# Shaping a minibinder against a Hyphomicrobiales NUDIX hydrolase

The starting design is a 65-residue minibinder built from helices and strands, and its target is a NUDIX hydrolase from Hyphomicrobiales. Modelling gives this design no reliable seat on the target. All structures and binding outcomes here come from computation, not experiment.

Target sequence: MVKEKRIVRVAKKGKPIRQVAAVPFRLDGHGNVEVMLITSNTTNRFIVPKGWPMKGMSGRKAAVTEAWEEAGVVGEALKEPLGVYTYWKRLSGHFVRVTVKVYLLSVVDVQPDWNERSQRQRAWLSPADAAALIDEPQLASLVRSMTQARVL

Starting binder: DSEDEAMARRFEVSPDGKTVSFVINGKSYSIALPPGETPLDAWRSVKHNFSREEIREAIEEVRRR

The predicted pose of the binder on its target:
């Protein structure tokens, strides 16, 4: 995992700080898209699974790993990213700007017991309801766009 | 106006337009303001670092002024 001091060093050099995220989705019995959100550990807000890139691993594969660890979902990330959003991440002494590449994750299994189960809640929501709970406007817009046609 | 607009109205833009500063619960914060972004954009990009209760209290304080 990326250490805070390395993140600060990269930001001071003017280089982009990057993360990856997975938006878990499924189709209900009527073909409607459902999106999974999870709660954040620290602020109890609804977010999507996300994390830092892993050396030697594609961003898509890293996003799948984060979804498994944080949300207990198993599935396949679509090859094409859904999009990109930015946000400010608070570090110990300042904020850094982070760019997040977002992948759609087609869920095939939801595990009842997972690494962060004791720390997080999960909720399946319509794209519109999920978007209404997301604070970051660019991410909310991406999630709101998740129609059946967009996800296959 | 929305709660986000109320918070953003109190953000202070630096004279050169390149940073914004704000106070939440007595603590001062500062972030860069990228070209083309407004204080509202900046608030929406940073607000998730604060709990909903912290934001509610800050909005009540802003609206009393």
């Amino acid at each position: 995992m990326v250490k805070e001091k390395r993140i600060v060093r990269v930001a001071k050099k003017g280089k982009p700080i990057r993360q990856v995220a997975a938006v878990p989705f499924r189709l209900d019995g009527h073909g409607n898209v459902e999106v999974m959100l999870i709660t954040s550990n620290t602020t109890n807000r609804f977010i999507v699974p996300k994390g830092w890139p892993m050396k030697g691993m594609s961003g898509r594969k890293a996003a799948v790993t984060e979804a498994w660890e944080e949300a207990g979902v198993v599935g396949e990330a679509l090859k094409e990213p859904l999009g990109v959003y930015t946000y400010w991440k608070r570090l110990s002494g300042h904020f850094v700007r982070v760019t997040v590449k977002v992948y759609l994750l087609s869920v095939v299994d939801v595990q009842p017991d997972w690494n962060e189960r004791s720390q997080r809640q999960r909720a399946w929501l319509s794209p519109a309801d999920a978007a209404a709970l997301i604070d970051e406007p660019q991410l909310a817009s991406l999630v709101r766009s998740m129609t059946q046609a967009r996800v296959l | 106006d929305s709660e986000d607009e109320a918070m953003a109205r109190r953000f202070e833009v630096s004279p050169d337009g390149k940073t914004v500063s704000f106070v939440i619960n007595g603590k001062s914060y500062s972030i860069a303001l990228p070209p083309g972004e407004t204080p509202l954009d900046a608030w929406r990009s940073v607000k998730h670092n604060f709990s909903r209760e912290e934001i509610r209290e800050a909005i009540e304080e802003v609206r009393r002024r």

Mutations always refer to the binder. Each variant is made from, and compared with, the best design so far, called the baseline.

## F22L

Predicted binding deteriorates after F22L. The mutation trades an aromatic ring in the first strand for a smaller, branched side chain. Neither form docks convincingly, so contacts cannot explain the decline, and the starting design remains the baseline.

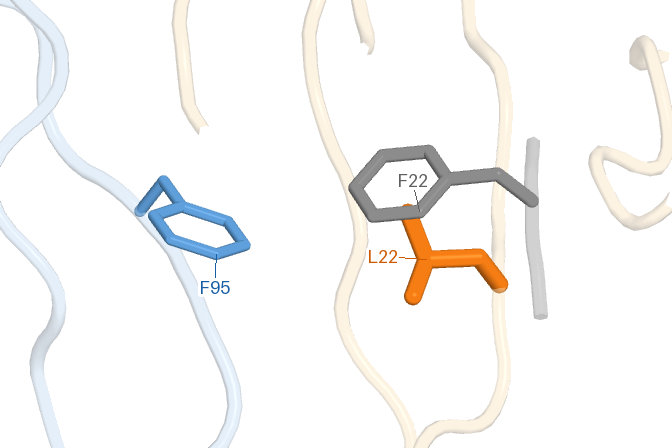
F22L near target F95, with the old side chain in gray, the new one in orange and the target in blue. The close-ups each come from a single predicted structure, whose polar contacts are dashed; only those that persist from model to model count as bonds in the text.

## I31M

With I31M, computed binding improves greatly over the baseline. The binder now takes up a definite position, with M31, in the second strand, lying against target W88 and F95. Methionine is unbranched and flexible, and its sulfur interacts well with aromatic rings, so it plausibly fits this patch more easily than isoleucine does in this background. I31M becomes the baseline.

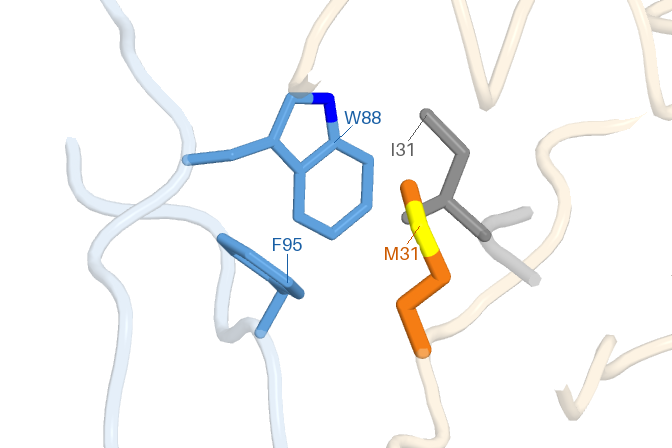
I31M beside target W88 and F95.

## Y29N+A32S

In silico, Y29N+A32S looks like a major downgrade. In the baseline's second strand, Y29 hydrogen-bonds to target R90 and rests against R90, G93 and F95, while A32 only grazes target W88 and F95. The variant has no dependable placement. Losing the broad tyrosine ring is the likelier cause, although the two mutations are not tested apart.

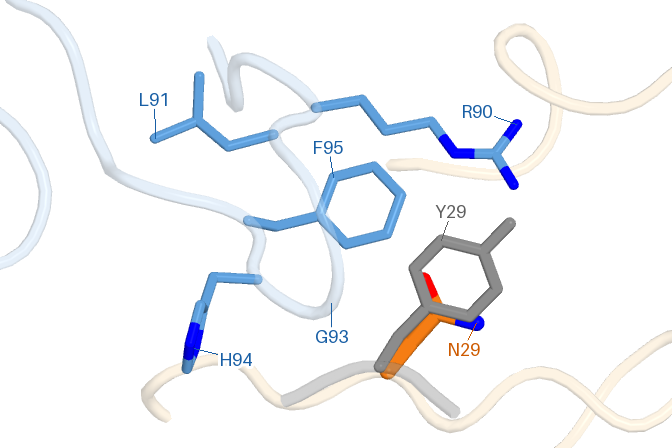
Y29N among target R90, L91, G93, H94 and F95.

## S28Q+Y29E

The S28Q+Y29E form is predicted to grip the target far less tightly. Binder S28 has only a glancing contact with target G93, but Y29 is again removed, and again the docking becomes uncertain. Glutamate could in principle pair with target R90, yet it offers no ring to cover G93 and F95. The pair is discarded.

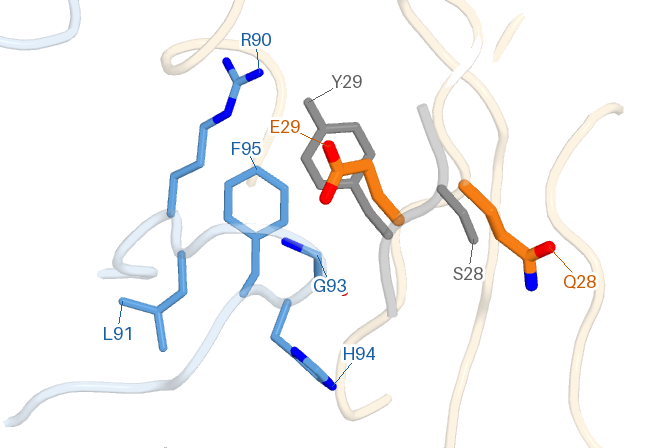
S28Q+Y29E laid onto the earlier design's pose, with target R90, L91, G93, H94 and F95.

## S28A+S30N

Modelled binding remains comparable after S28A+S30N. A28 brushes target S92 and G93, and N30 keeps the backbone-to-backbone hydrogen bonds that S30 makes with target G93 and F95. Such bonds use main-chain atoms, which probably explains the tolerance. Elsewhere, binder H48 gains a backbone hydrogen bond to target R45, and binder N49 stops leaning on target R90. The baseline stands.

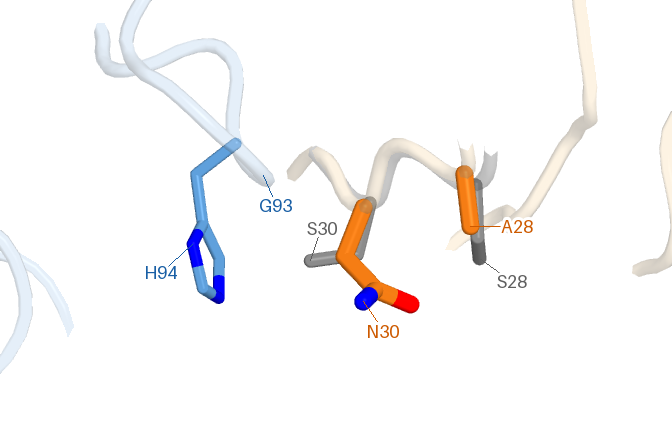
S28A+S30N beside target G93 and H94.

## S28K

S28K leaves predicted binding steady. Lysine, like serine, only skims target G93, and its charge finds no partner. Position 28 appears to lie at the rim of the interface, and the mutation is not kept.

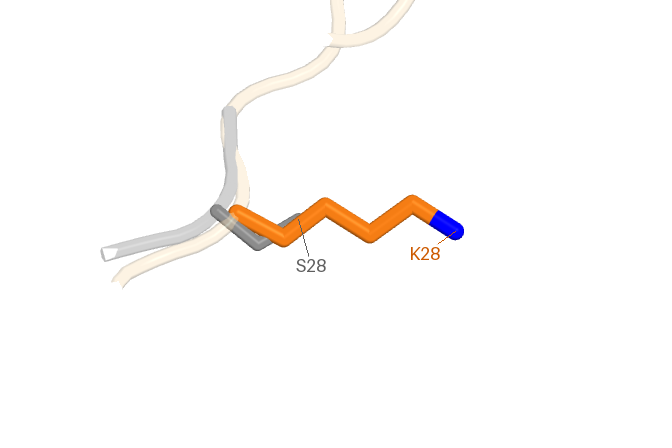
S28K, with no target residue near enough to be drawn.

## L33A+F50Y

By computation, L33A+F50Y is an upgrade. Both positions lie in loops, and position 33 has no lasting target contact before or after. Y50 preserves the packing of F50 against target R90 and F95 and adds a backbone hydrogen bond to target R45.

Nearby, binder H48 gains a backbone hydrogen bond to target R45, and binder N49 bonds to the main chain of target W88 and R90. The bond from Y29 to target R90 and the contact of M31 with target F95 disappear. This suggests a small reseating of the binder that favors the end of its second helix, though neither mutation can be credited alone. Both enter the baseline.

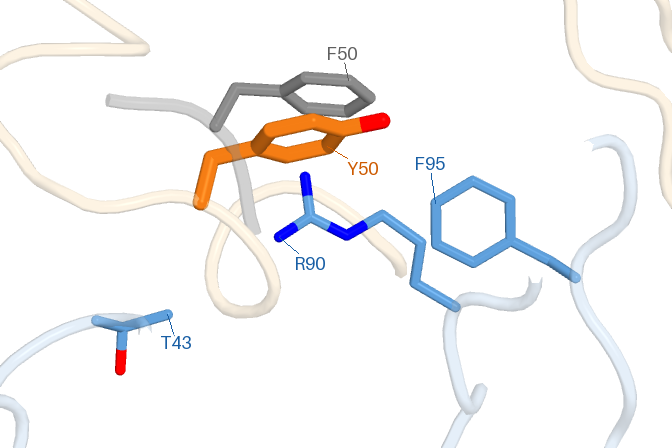
F50Y beside target T43, R90 and F95.

## Y29K+A32T+H48Q

The Y29K+A32T+H48Q binder is expected to hold the target much more weakly. No trustworthy complex emerges. A32 is marginal, but Y29 covers target R90, G93 and F95, and H48, in the second helix, hydrogen-bonds to target R45 and nestles against R45 and D135. Two well-placed rings go at once, and lysine may also be repelled by target R90. The baseline is unchanged.

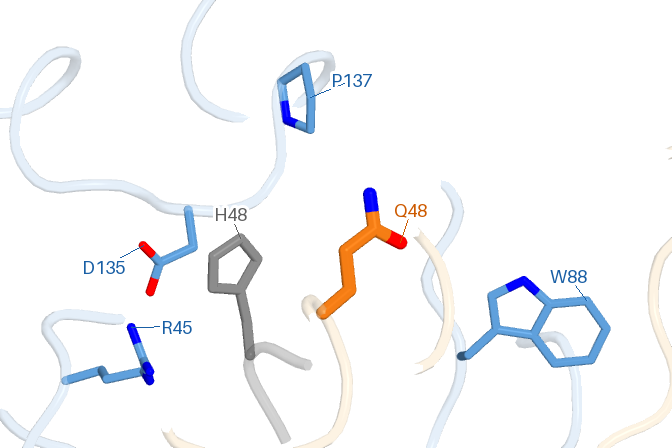
H48Q, with the variant laid onto the earlier design's pose, among target R45, W88, D135 and P137.

## R10N

Computed binding is about the same after R10N. Neither residue at this first-helix position makes a persistent target contact, so removing the charge seems to matter little. The baseline keeps R10.

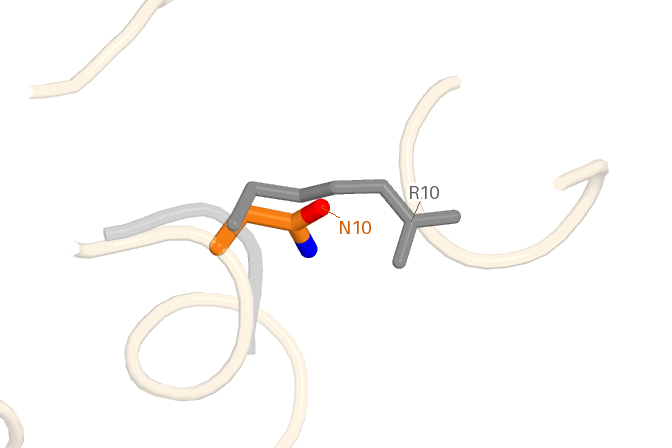
R10N, with no target residue within drawing distance.

## I55L

With I55L, predicted binding falls far below the baseline. Both isomers make only faint contact with target R45 from the third helix, and the one contact lost is the packing of binder R52 against that arginine. Moving the side-chain branch might shift the helix, but the contacts do not account for so large an effect. I55 stays.

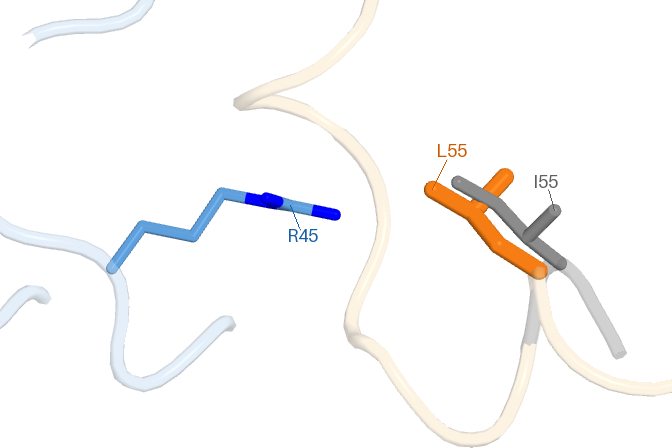
I55L near target R45.

## K27L+P34R+E54D

Assessed in silico, K27L+P34R+E54D is a severe downgrade. In the baseline, K27 of the second strand lies against target S92 and hydrogen-bonds to its backbone. P34, in the following loop, rests on target W88, and E54, in the third helix, just reaches target R90.

The variant cannot be placed with confidence. Leucine has no side-chain donor, arginine lacks proline's rigid ring, and aspartate has a shorter reach than glutamate. Any of these could contribute, and none is kept.

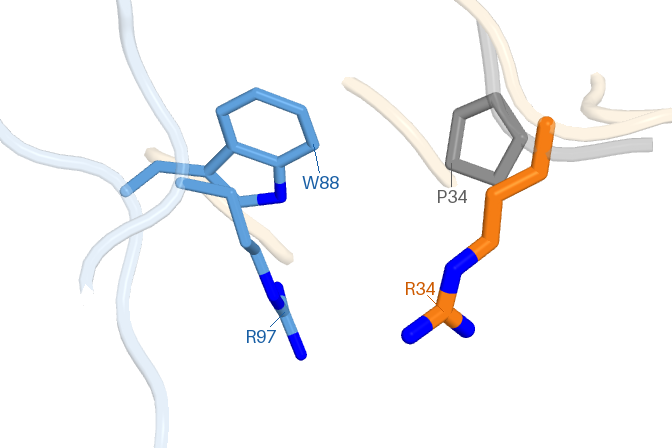
P34R, with the variant laid onto the earlier design's pose, beside target W88 and R97.

## F22Y+H48K

The F22Y+H48K form has a much looser predicted grip. Y22 contacts target F95 as F22 does. K48 keeps the backbone hydrogen bond to target R45 and the contact with D135, and forms a salt bridge with target E136, but it gives up histidine's side-chain bond and packing with R45.

Binder M31 regains target F95, and E54 forms a salt bridge with target R90. Meanwhile N49 loses its bond to the backbone of target R90, S51 leaves target T43, and R52 moves away from the like charge of target R45. The new salt bridges apparently do not compensate for the lost fit, although the added hydroxyl at position 22 may also carry a cost. The baseline stands.

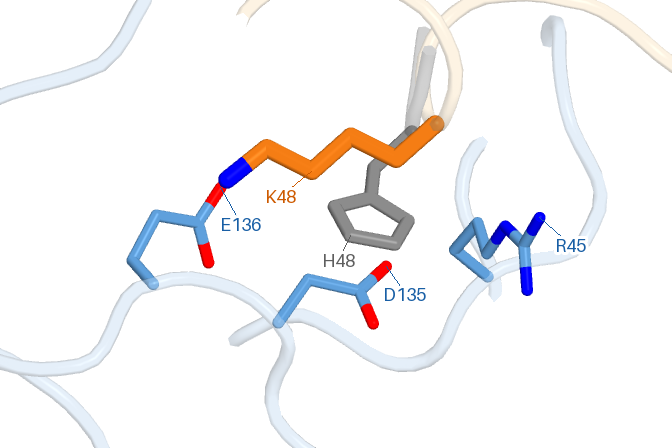
H48K beside target R45, D135 and E136.

## P34A+H48R

Modelled binding deteriorates sharply after P34A+H48R. The proline that rests on target W88 and the histidine that fits against target R45 and D135 are both gone, and no credible docking remains. Arginine at 48 would bring a positive charge close to target R45, and alanine may loosen the loop. Their effects cannot be separated, and both are dropped.

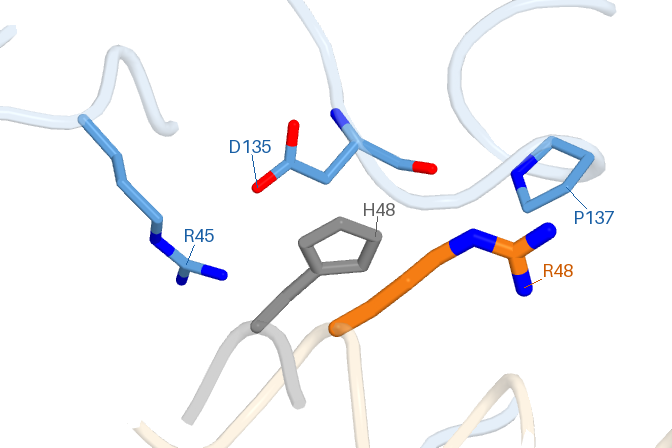
H48R near target R45, D135 and P137.

## M31I+N49A+Y50F

M31I+N49A+Y50F improves on the baseline in predicted binding. I31 touches both target W88 and F95, where M31 reaches only W88. A49, in the second helix, loses asparagine's bonds to the main chain of target W88 and R90, but keeps its own backbone bond to R90 and its contact with F95. F50 retains the contacts of Y50, so the hydroxyl seems dispensable.

Binder Y29 recovers its hydrogen bond to target R90, E54 forms a salt bridge with the same arginine, and S30 loses its backbone bond to target F95. A smaller residue at 49 may let these neighbors settle around R90, though no variant isolates it. All three mutations are carried forward, so isoleucine at 31 is workable in this background.

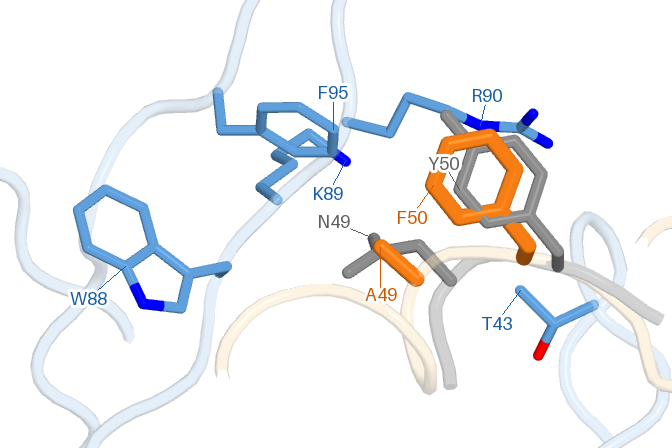
N49A and Y50F among target T43, W88, K89, R90 and F95.

## I31M+S45M

Checked computationally, I31M+S45M looks like an upgrade. Binder S45, in the second helix, only grazes target W88, whereas M45 lies against it. M31 keeps contact with W88 but gives up F95. Binder S30 regains its backbone bond to target F95, and Y29 stops packing against target R90 while still hydrogen-bonding to it.

Two flexible, nonpolar side chains now meet the target's tryptophan, and fuller burial of that ring is a reasonable explanation for their joint gain. This variant becomes the baseline.

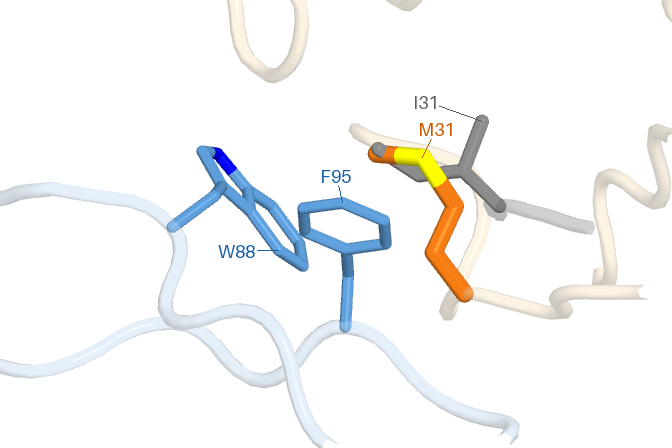
I31M beside target W88 and F95 in the I31M+S45M variant.

## Y29K+M31E

The Y29K+M31E form is computed to grip far less tightly. It has no reliable position on the target. Lysine replaces the ring that covers target G93 and F95 and bonds to R90, while glutamate replaces a nonpolar partner of target W88. Stripping water from charged groups to press them against this aromatic surface is probably costly. Neither mutation is retained.

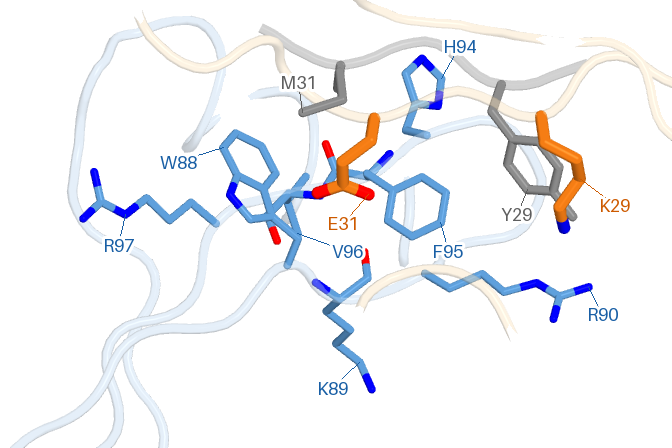
Y29K+M31E laid onto the earlier design's pose, with target W88, K89, R90, H94, F95, V96 and R97.

## V46I

Predicted binding remains comparable after V46I. Both residues sit against target W88 and F95 from the second helix. The site seems to have room for an extra carbon without rewarding it, and the baseline keeps valine.

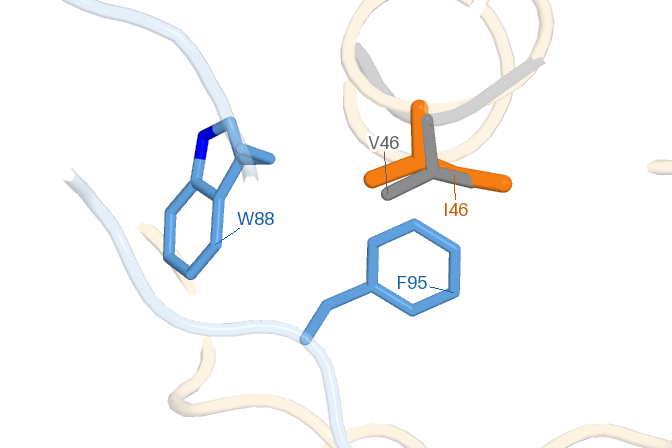
V46I beside target W88 and F95.

## Y29I+R52M+E54D

With Y29I+R52M+E54D, expected binding drops steeply. The docking again becomes uncertain. Isoleucine is nonpolar but has neither tyrosine's flat face nor its hydroxyl for target R90, and aspartate may be too short to keep the salt bridge of E54 with that arginine. Methionine removes the like-charge pairing of binder R52 with target R45, but any benefit is hidden by the overall loss. The baseline stands.

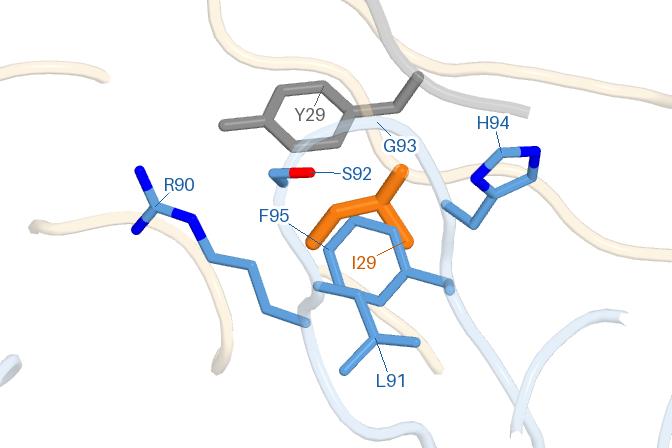
Y29I, with the variant laid onto the earlier design's pose, among target R90, L91, S92, G93, H94 and F95.

## The best design

The best design is the I31M+S45M variant, which differs from the start by I31M+L33A+S45M+N49A. Its predicted binding is far better than that of the starting design, and its interface is modelled with confidence.

Final binder: DSEDEAMARRFEVSPDGKTVSFVINGKSYSMAAPPGETPLDAWRMVKHAFSREEIREAIEEVRRR

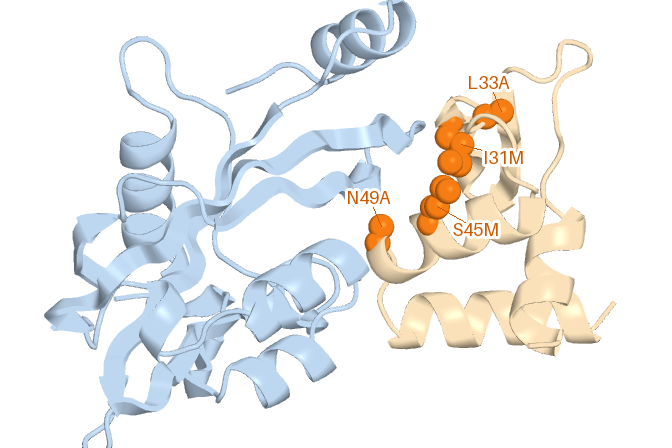
The final complex, with the target in pale blue, the binder in pale orange and the side chains that differ from the start as orange spheres.

## What this target asks of a binder

The predictions favor nonpolar cover for target W88 and F95. Binder M31 and M45 meet the tryptophan, F22, Y29, A49 and F50 meet the phenylalanine, and valine or isoleucine at 46 touches both. Position 31 accepts methionine or, in a suitable background, isoleucine, and position 50 accepts phenylalanine or tyrosine.

Polar contacts frame this patch. The backbone at binder position 30 pairs with target G93 and F95. Target R90 takes a hydrogen bond from Y29, a backbone bond from A49 and a salt bridge from E54. Target R45 bonds to the backbone of binder H48 and F50, with H48 also lying against target D135, R52 against R45, and S51 against target T43.

The predictions argue for keeping Y29, H48 and P34, since every variant that replaces one fares far worse, though always in company with other mutations. They also disfavor charged residues on the aromatic patch, shortening E54 (again only tested in combination), and the seemingly mild I55L. Binder positions 10 and 28, and the side chain at 30, appear tolerant, but the changes tried there bring no predicted gain.